# Mutating a nanobody against ThiS

The target was the thiamine biosynthesis protein ThiS from the Bacteroidota/Chlorobiota group.

Target sequence: MNIKINGEILELNEKTNLSEFVTHRLNGKEPRGIAVALNDMIIPKSKWNETILSENDNVEIVHAVQGG

Starting nanobody, numbered sequentially: QVQLQESGGGLVQAGGSLRLSCAASGNIPRIRIMGWYRQAPGKEREFVASISRSGRTQYADSVKGRFTISRDNAKNTVYLQMNSLKPEDTAVYYCAVIASRSSSDRDLYVYWGQGTQVTVSS

Predicted complex (target, then binder):
């Protein structure tokens, strides 16, 4: 299946949740200071493990900043 | 820096309406997505609605048909019209924006407001 990640098309061969996806994308580094938007919805880290990626999903890994 | 200020919360009886506003101020070159999230006591923050710069909207299933999101790009302000309110809508409502500091999609930032309380009594 195909998804979009920060504007790039990526083919996934198997069912993948956000936690696995982010871990792989960050090469195992801690996801500190980042947030994830899926189809224009920010998904909290506590929900990443239960959030399954689907065909044509738009994923954005963004910097998390507290409002001033 | 960037600040988000929510307003419009309060106490309302079930079946009533409220309109929330969130104005973004500071140095925000380009806001791509504006949205609303809510957190009830003892629960995790959940998605309510979002709107893109072009006007494309998303809604949580629990609010579809009752809530309407809109934005004024000139004022960097997002609104949430909440109709037919239910006690389960009681929560602190937070606005959030995803903004780019450049033309690159790789330089995206998310900013959160401090929240406004909405209480719906039966």
């Amino acid at each position: 299946m195909n998804i979009k990640i920060n504007g790039e098309i990526l083919e996934l061969n198997e069912k993948t949740n956000l936690s696995e996806f982010v871990t792989h994308r960050l090469n195992g580094k801690e996801p500190r200071g980042i947030a994830v938007a899926l189809n224009d919805m920010i998904i909290p880290k506590s929900k990443w493990n239960e959030t399954i990626l689907s065909e044509n999903d738009n994923v954005e890994i963004v910097h998390a900043v507290q409002g001033g | 820096q960037v600040q988000l200020q929510e307003s419009g919360g309060g106490l309302v009886q079930a079946g009533g309406s409220l309109r929330l506003s969130c104005a973004a101020s500071g140095n925000i070159p380009r806001i791509r997505i504006m949205g609303w999230y809510r957190q009830a006591p003892g629960k995790e923050r959940e998605f309510v609605a979002s709107i893109s710069r072009s006007g494309r909207t998303q809604y949580a299933d629990s609010v579809k048909g009752r809530f309407t999101i809109s934005r004024d790009n000139a004022k960097n302000t997002v609104y949430l019209q909440m109709n037919s309110l239910k006690p389960e809508d009681t929560a602190v409502y937070y606005c959030a924006v995803i903004a780019s500091r450049s033309s690159s999609d790789r330089d995206l930032y998310v900013y959160w407001g401090q929240g406004t309380q909405v209480t719906v009594s039966s």

All structures and binding effects here were computed, and confirming them would take experiments.

## CDR3 and the target's C-terminal strand

The first mutant carried L108→N/V110→H. Binder L108 had rested on target V62, and V110 on target I42, V62 and A64. Both had made backbone hydrogen bonds to target H63, and V110 another to V65. Basically, the pair pushed predicted binding sharply downward. No reliable pose emerged, perhaps because polar side chains suited this hydrophobic patch poorly.

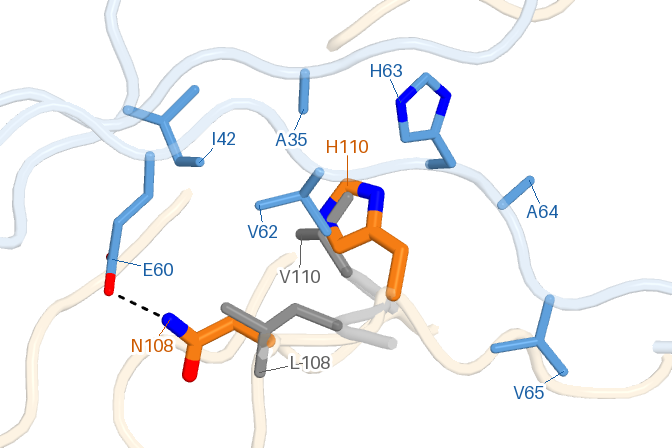
L108→N/V110→H near target I42, V62 and H63, with old side chains gray, new ones orange and target residues blue. In every panel, a dashed line is a polar contact in that particular model; the text counts only contacts that most of the models share.

Binding was next modelled for L108→H/V110→K, which replaced the same two contacts with target V62 and hurt binding badly relative to the incumbent, still the starting design. The binder's placement was uncertain. Burying a lysine's charge among nonpolar residues would plausibly be costly.

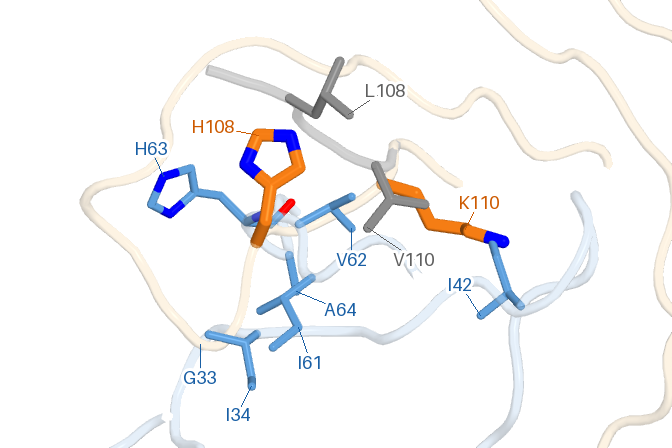
L108→H/V110→K laid onto the earlier pose, near target I42, V62 and A64.

Q58→T/Y109→Q changed a glancing contact with target N39 and a ring lying against target H63 and V65. Set against the incumbent, this mutant was a weaker predicted binder. It gave no dependable structure, though glutamine may have been a poor substitute for the broad aromatic face.

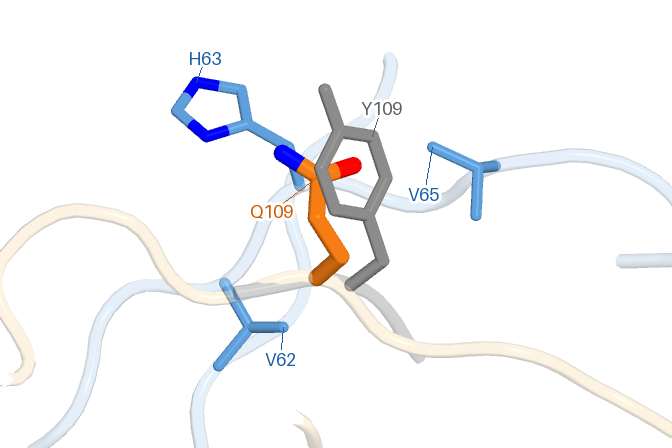
Y109→Q beside target V62, H63 and V65.

I33→K/L108→H replaced the CDR1 isoleucine touching target D40 and the leucine on target V62. In the model, the pair drove binding far downward. Without a trustworthy pose, there was no evidence that the lysine reached D40, and losing either hydrophobic contact could have mattered.

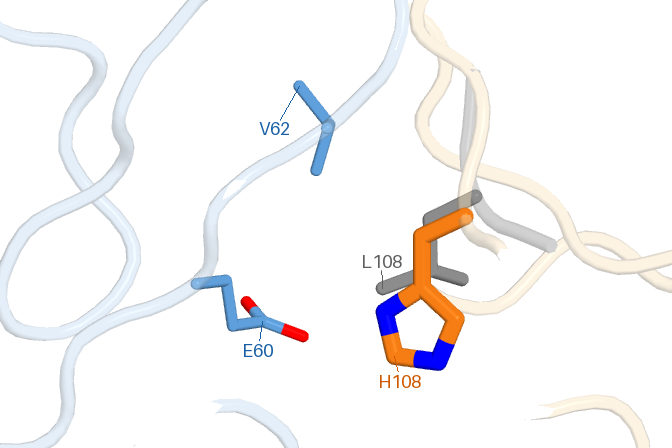
L108→H near target E60 and V62.

In S50→A/L108→I, the old serine had hydrogen-bonded to the backbone of target D40, and the leucine had met target V62. When evaluated, the mutations hurt predicted binding severely. The pose was unresolved. Alanine lacks the hydroxyl and isoleucine branches closer to the backbone, so either a lost bond or a poorer fit might have been responsible.

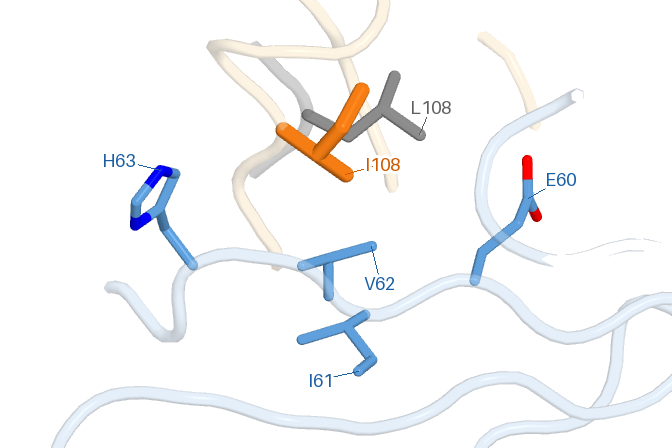
L108→I laid onto the earlier pose, near target E60, V62 and H63.

R56→M/Y111→H altered an arginine that grazed target D40 and a tyrosine resting on target V65. Compared with the incumbent, the mutant was predicted to bind much more weakly. No arrangement was convincing, leaving the lost charge and the smaller ring as possible causes.

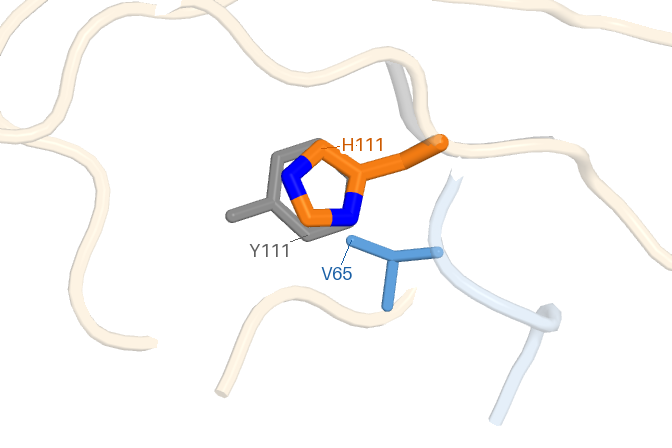
Y111→H beside target V65.

D105→E/Y109→R changed an aspartate with no steady partner and the tyrosine on target H63 and V65. Basically, it moved computed binding downward. The complex could not be modelled reliably, but a second loss involving binder Y109 suggested that its ring was useful.

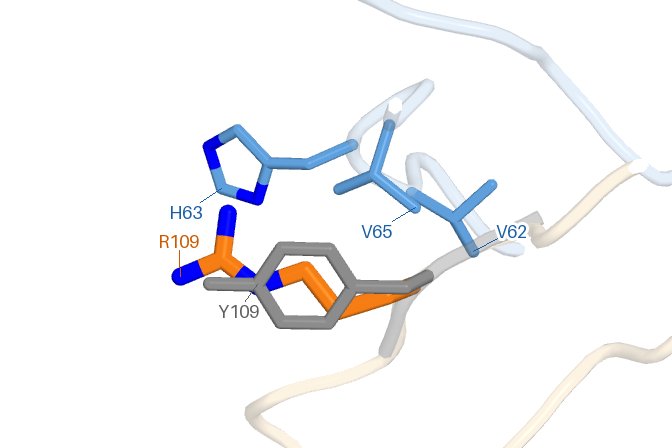
Y109→R near target V62, H63 and V65.

L108→Y/V110→L returned to the residues covering target I42, V62 and A64. On evaluation it helped predicted binding, and it became the incumbent. Both positions kept their backbone hydrogen bonds, and Y108 still met target V62. L110 retained target I42 and reached A35 in place of V62 and A64. Binder D107 gained contact with target H63, while binder I98 eased off target I42. Larger, mostly nonpolar side chains probably filled this surface better, though neither mutation was tested alone.

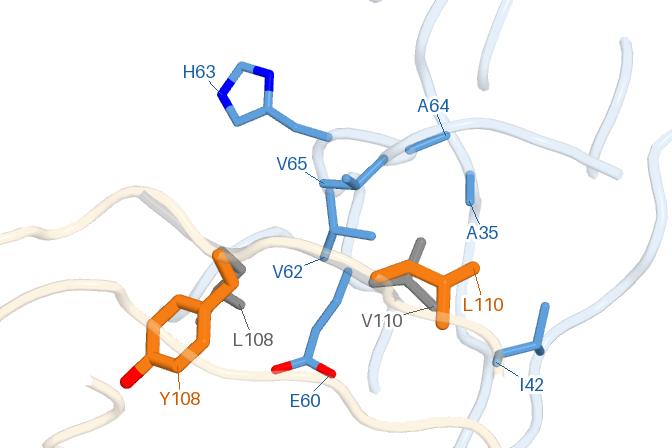
L108→Y/V110→L among target A35, I42, V62 and H63.

I98→L/L110→I swapped isomers at two sites. Binder I98 had skimmed target A37, I42 and V62, while L110 had sat against A35 and I42. Set against the new incumbent, this mutant was a far weaker predicted binder. It had no credible pose. Since hydrophobicity hardly changed, side-chain shape seemed to matter at one or both sites.

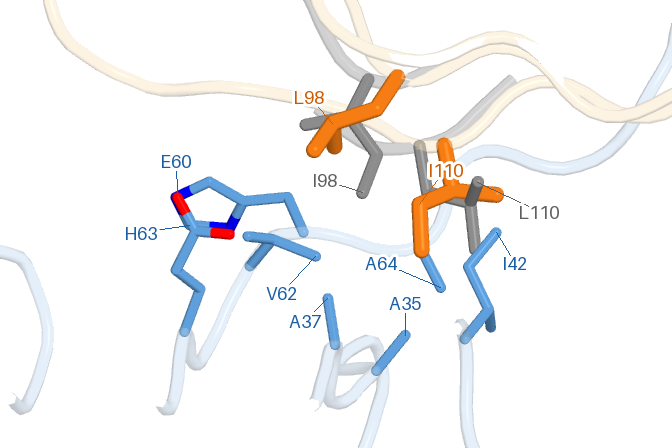
I98→L/L110→I near target A35, A37, I42 and V62.

Y109→S/L110→V shortened the tyrosine on target H63 and V65 and the leucine on target A35 and I42. The pair sent modelled binding steeply downward. S109 touched only H63, V110 resumed its original contacts, and binder D107 lost target H63. The backbone bonds at 110 survived, suggesting that they needed the support of well-fitted side chains.

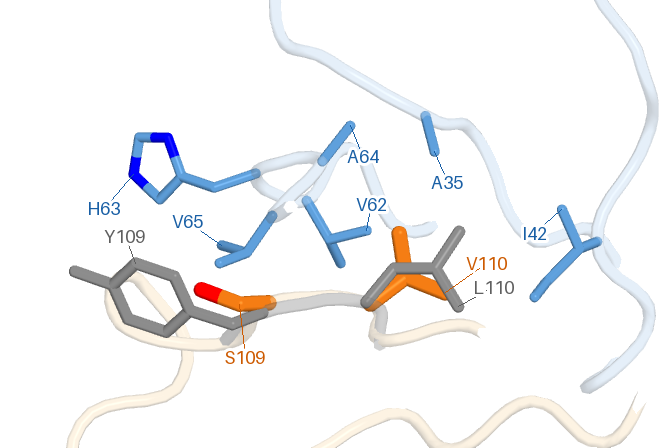
Y109→S/L110→V beside target A35, I42, H63 and V65.

Binding was then computed for Y108→H/Y109→R, which replaced the tyrosines spanning target V62, H63 and V65 and hurt binding greatly. H108 kept V62 but lost its backbone bond to H63, and R109 kept only V65. The pose shifted, breaking hydrogen bonds from binder Y37 and E44 to target I42 and S46, and moving binder F47 from target M41 to I42 and P44. The tyrosines may have helped hold the whole nanobody in register.

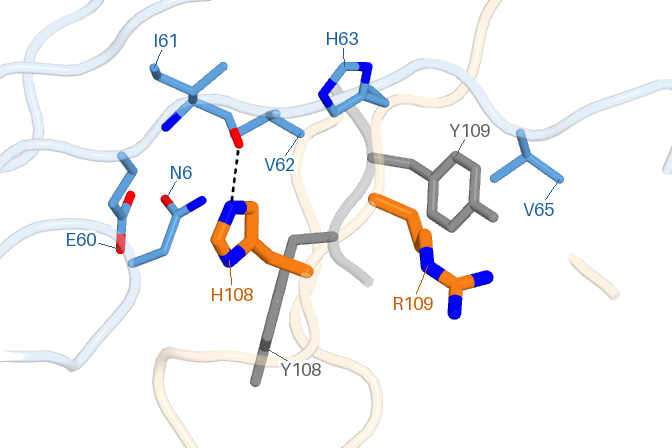
Y108→H/Y109→R near target E60, V62, H63 and V65.

## CDR1, CDR2 and the loop around target D40

I33→V/R53→S trimmed the isoleucine against target D40 and an arginine with no consistent contact. This mutant was a stronger predicted binder than the incumbent and replaced it. V33 still touched D40 and S53 had no steady partner, so the contacts did not explain the gain.

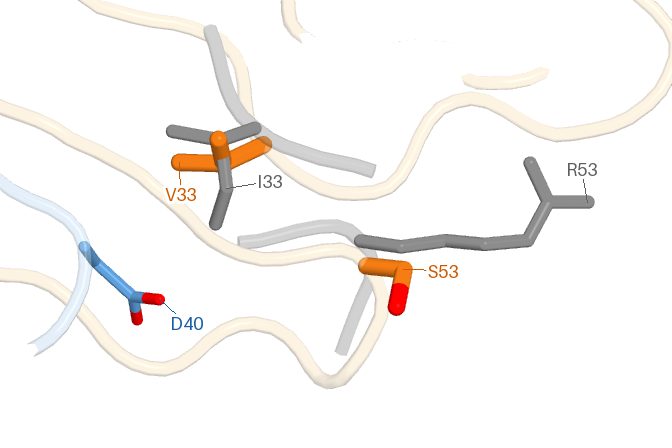
I33→V/R53→S with target D40.

R56→D/Y111→I changed the arginine brushing target D40 and the ring on target V65. Basically, it pushed predicted binding downward. D56 only grazed target M41, while I111 kept V65. In a shifted pose, binder V2 and Q3 reached target G68, but binder Y37 and E44 lost their hydrogen bonds to the target. Repulsion between the new aspartate and target D40 may have contributed.

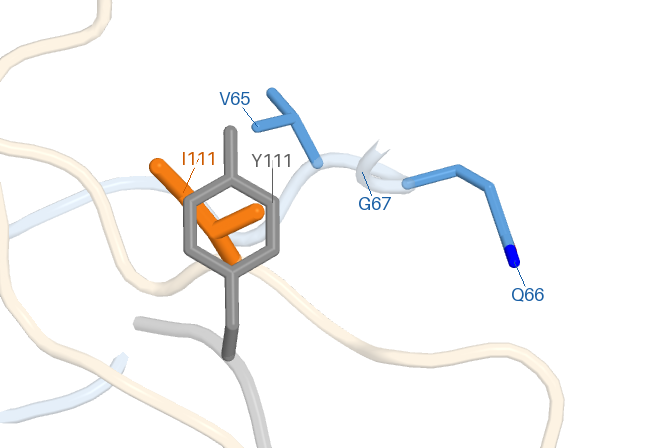
Y111→I near target V65, Q66 and G67.

Before Q58→N/D107→E, binder Q58 had hydrogen-bonded to the backbone of target N39, and D107 had touched and hydrogen-bonded to target H63. When evaluated, the pair helped computed binding, and it was carried forward. Both new residues kept those interactions. The altered side-chain lengths might have improved their geometry, but the contacts showed no clear cause.

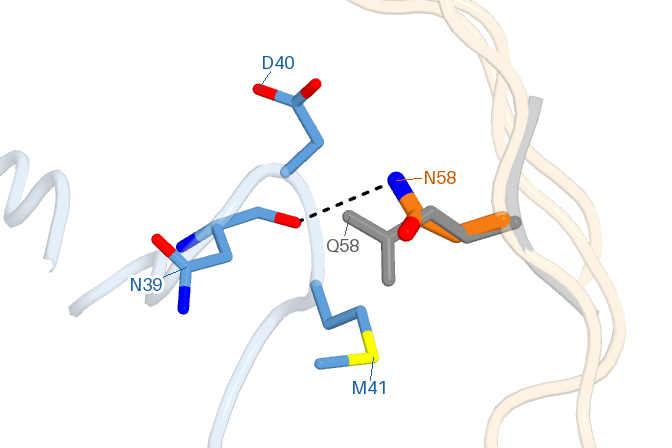
Q58→N beside target N39, D40 and M41.

R32→L/N58→P replaced an arginine salt-bridged to target D40 and E60 and the asparagine bonded to target N39. The mutant was predicted to bind about as well as the incumbent, which stayed. L32 still touched E60 without the salt bridges, and P58 only skimmed target N39, D40 and M41. Binder W112 took over from I98 on target I42, and binder E107 lost target H63. The missing polar bonds may have been worth little, or been offset by new packing.

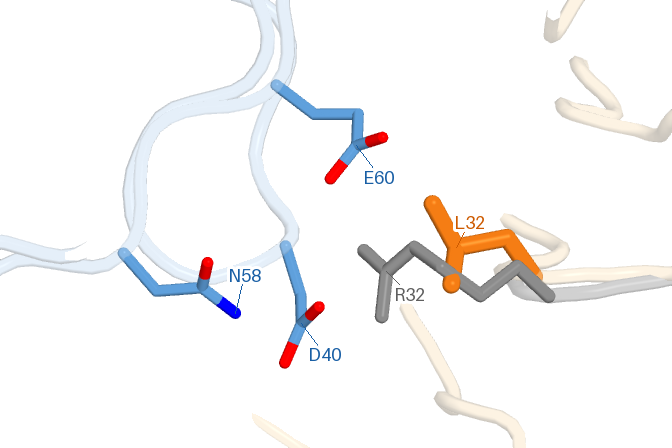
R32→L near the target's D40, N58 and E60.

V33→P/R56→K altered two partners of target D40, the valine touching it and the arginine now forming a salt bridge with it. The pair pushed predicted binding far downward. P33 met target D40 and I42, but K56 lost the bridge and only brushed target M41. The nanobody shifted, separating binder Y37 from target I42 and loosening binder R32 from target E60. Proline's backbone constraint or lysine's shorter reach could have unsettled the fit.

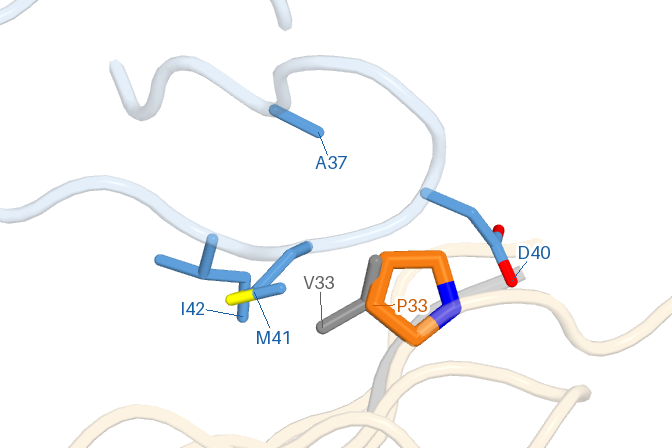
V33→P near target D40, M41 and I42, with the old binder laid onto the new pose.

## The whole interface

The best design carried I33→V/R53→S/Q58→N/D107→E/L108→Y/V110→L. It had a confidently modelled interface and was predicted to bind far better than the start.

Final sequence: QVQLQESGGGLVQAGGSLRLSCAASGNIPRIRVMGWYRQAPGKEREFVASISSSGRTNYADSVKGRFTISRDNAKNTVYLQMNSLKPEDTAVYYCAVIASRSSSDREYYLYWGQGTQVTVSS

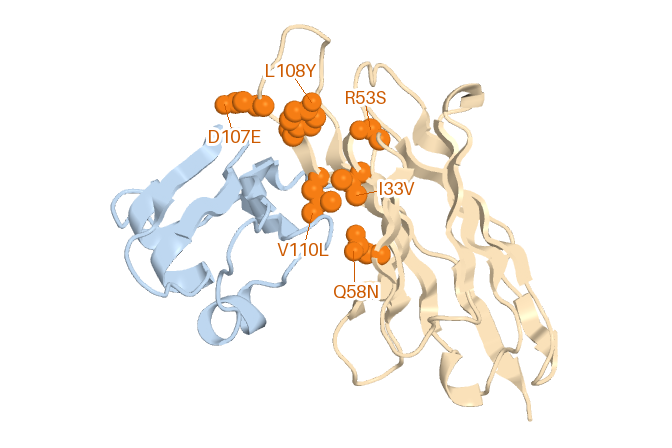
The final complex, with the target pale blue, the binder pale orange and side chains that differ from the start as orange spheres.

The predictions favored a CDR3 whose backbone at 108 and 110 paired with target H63 and V65. The preferred side chains there were tyrosines at 108, 109 and 111, leucine at 110 against target I42, and glutamate at 107 bonding to target H63. Binder Y37 and I98 also covered target I42, and binder F47 covered target M41.

Around target D40, the predictions favored a small aliphatic residue at binder position 33, arginine at 56, and short hydrogen-bonding side chains at 50 and 58. The salt bridges of binder R32 appeared more dispensable.

Because mutations came in pairs, these single-position preferences remained inferences. On that footing, the predictions argued against asparagine or histidine at 108, polar or β-branched residues at 110, losing the tyrosine at 109 or 111, lysine or proline at 33, and replacing the arginine at 56.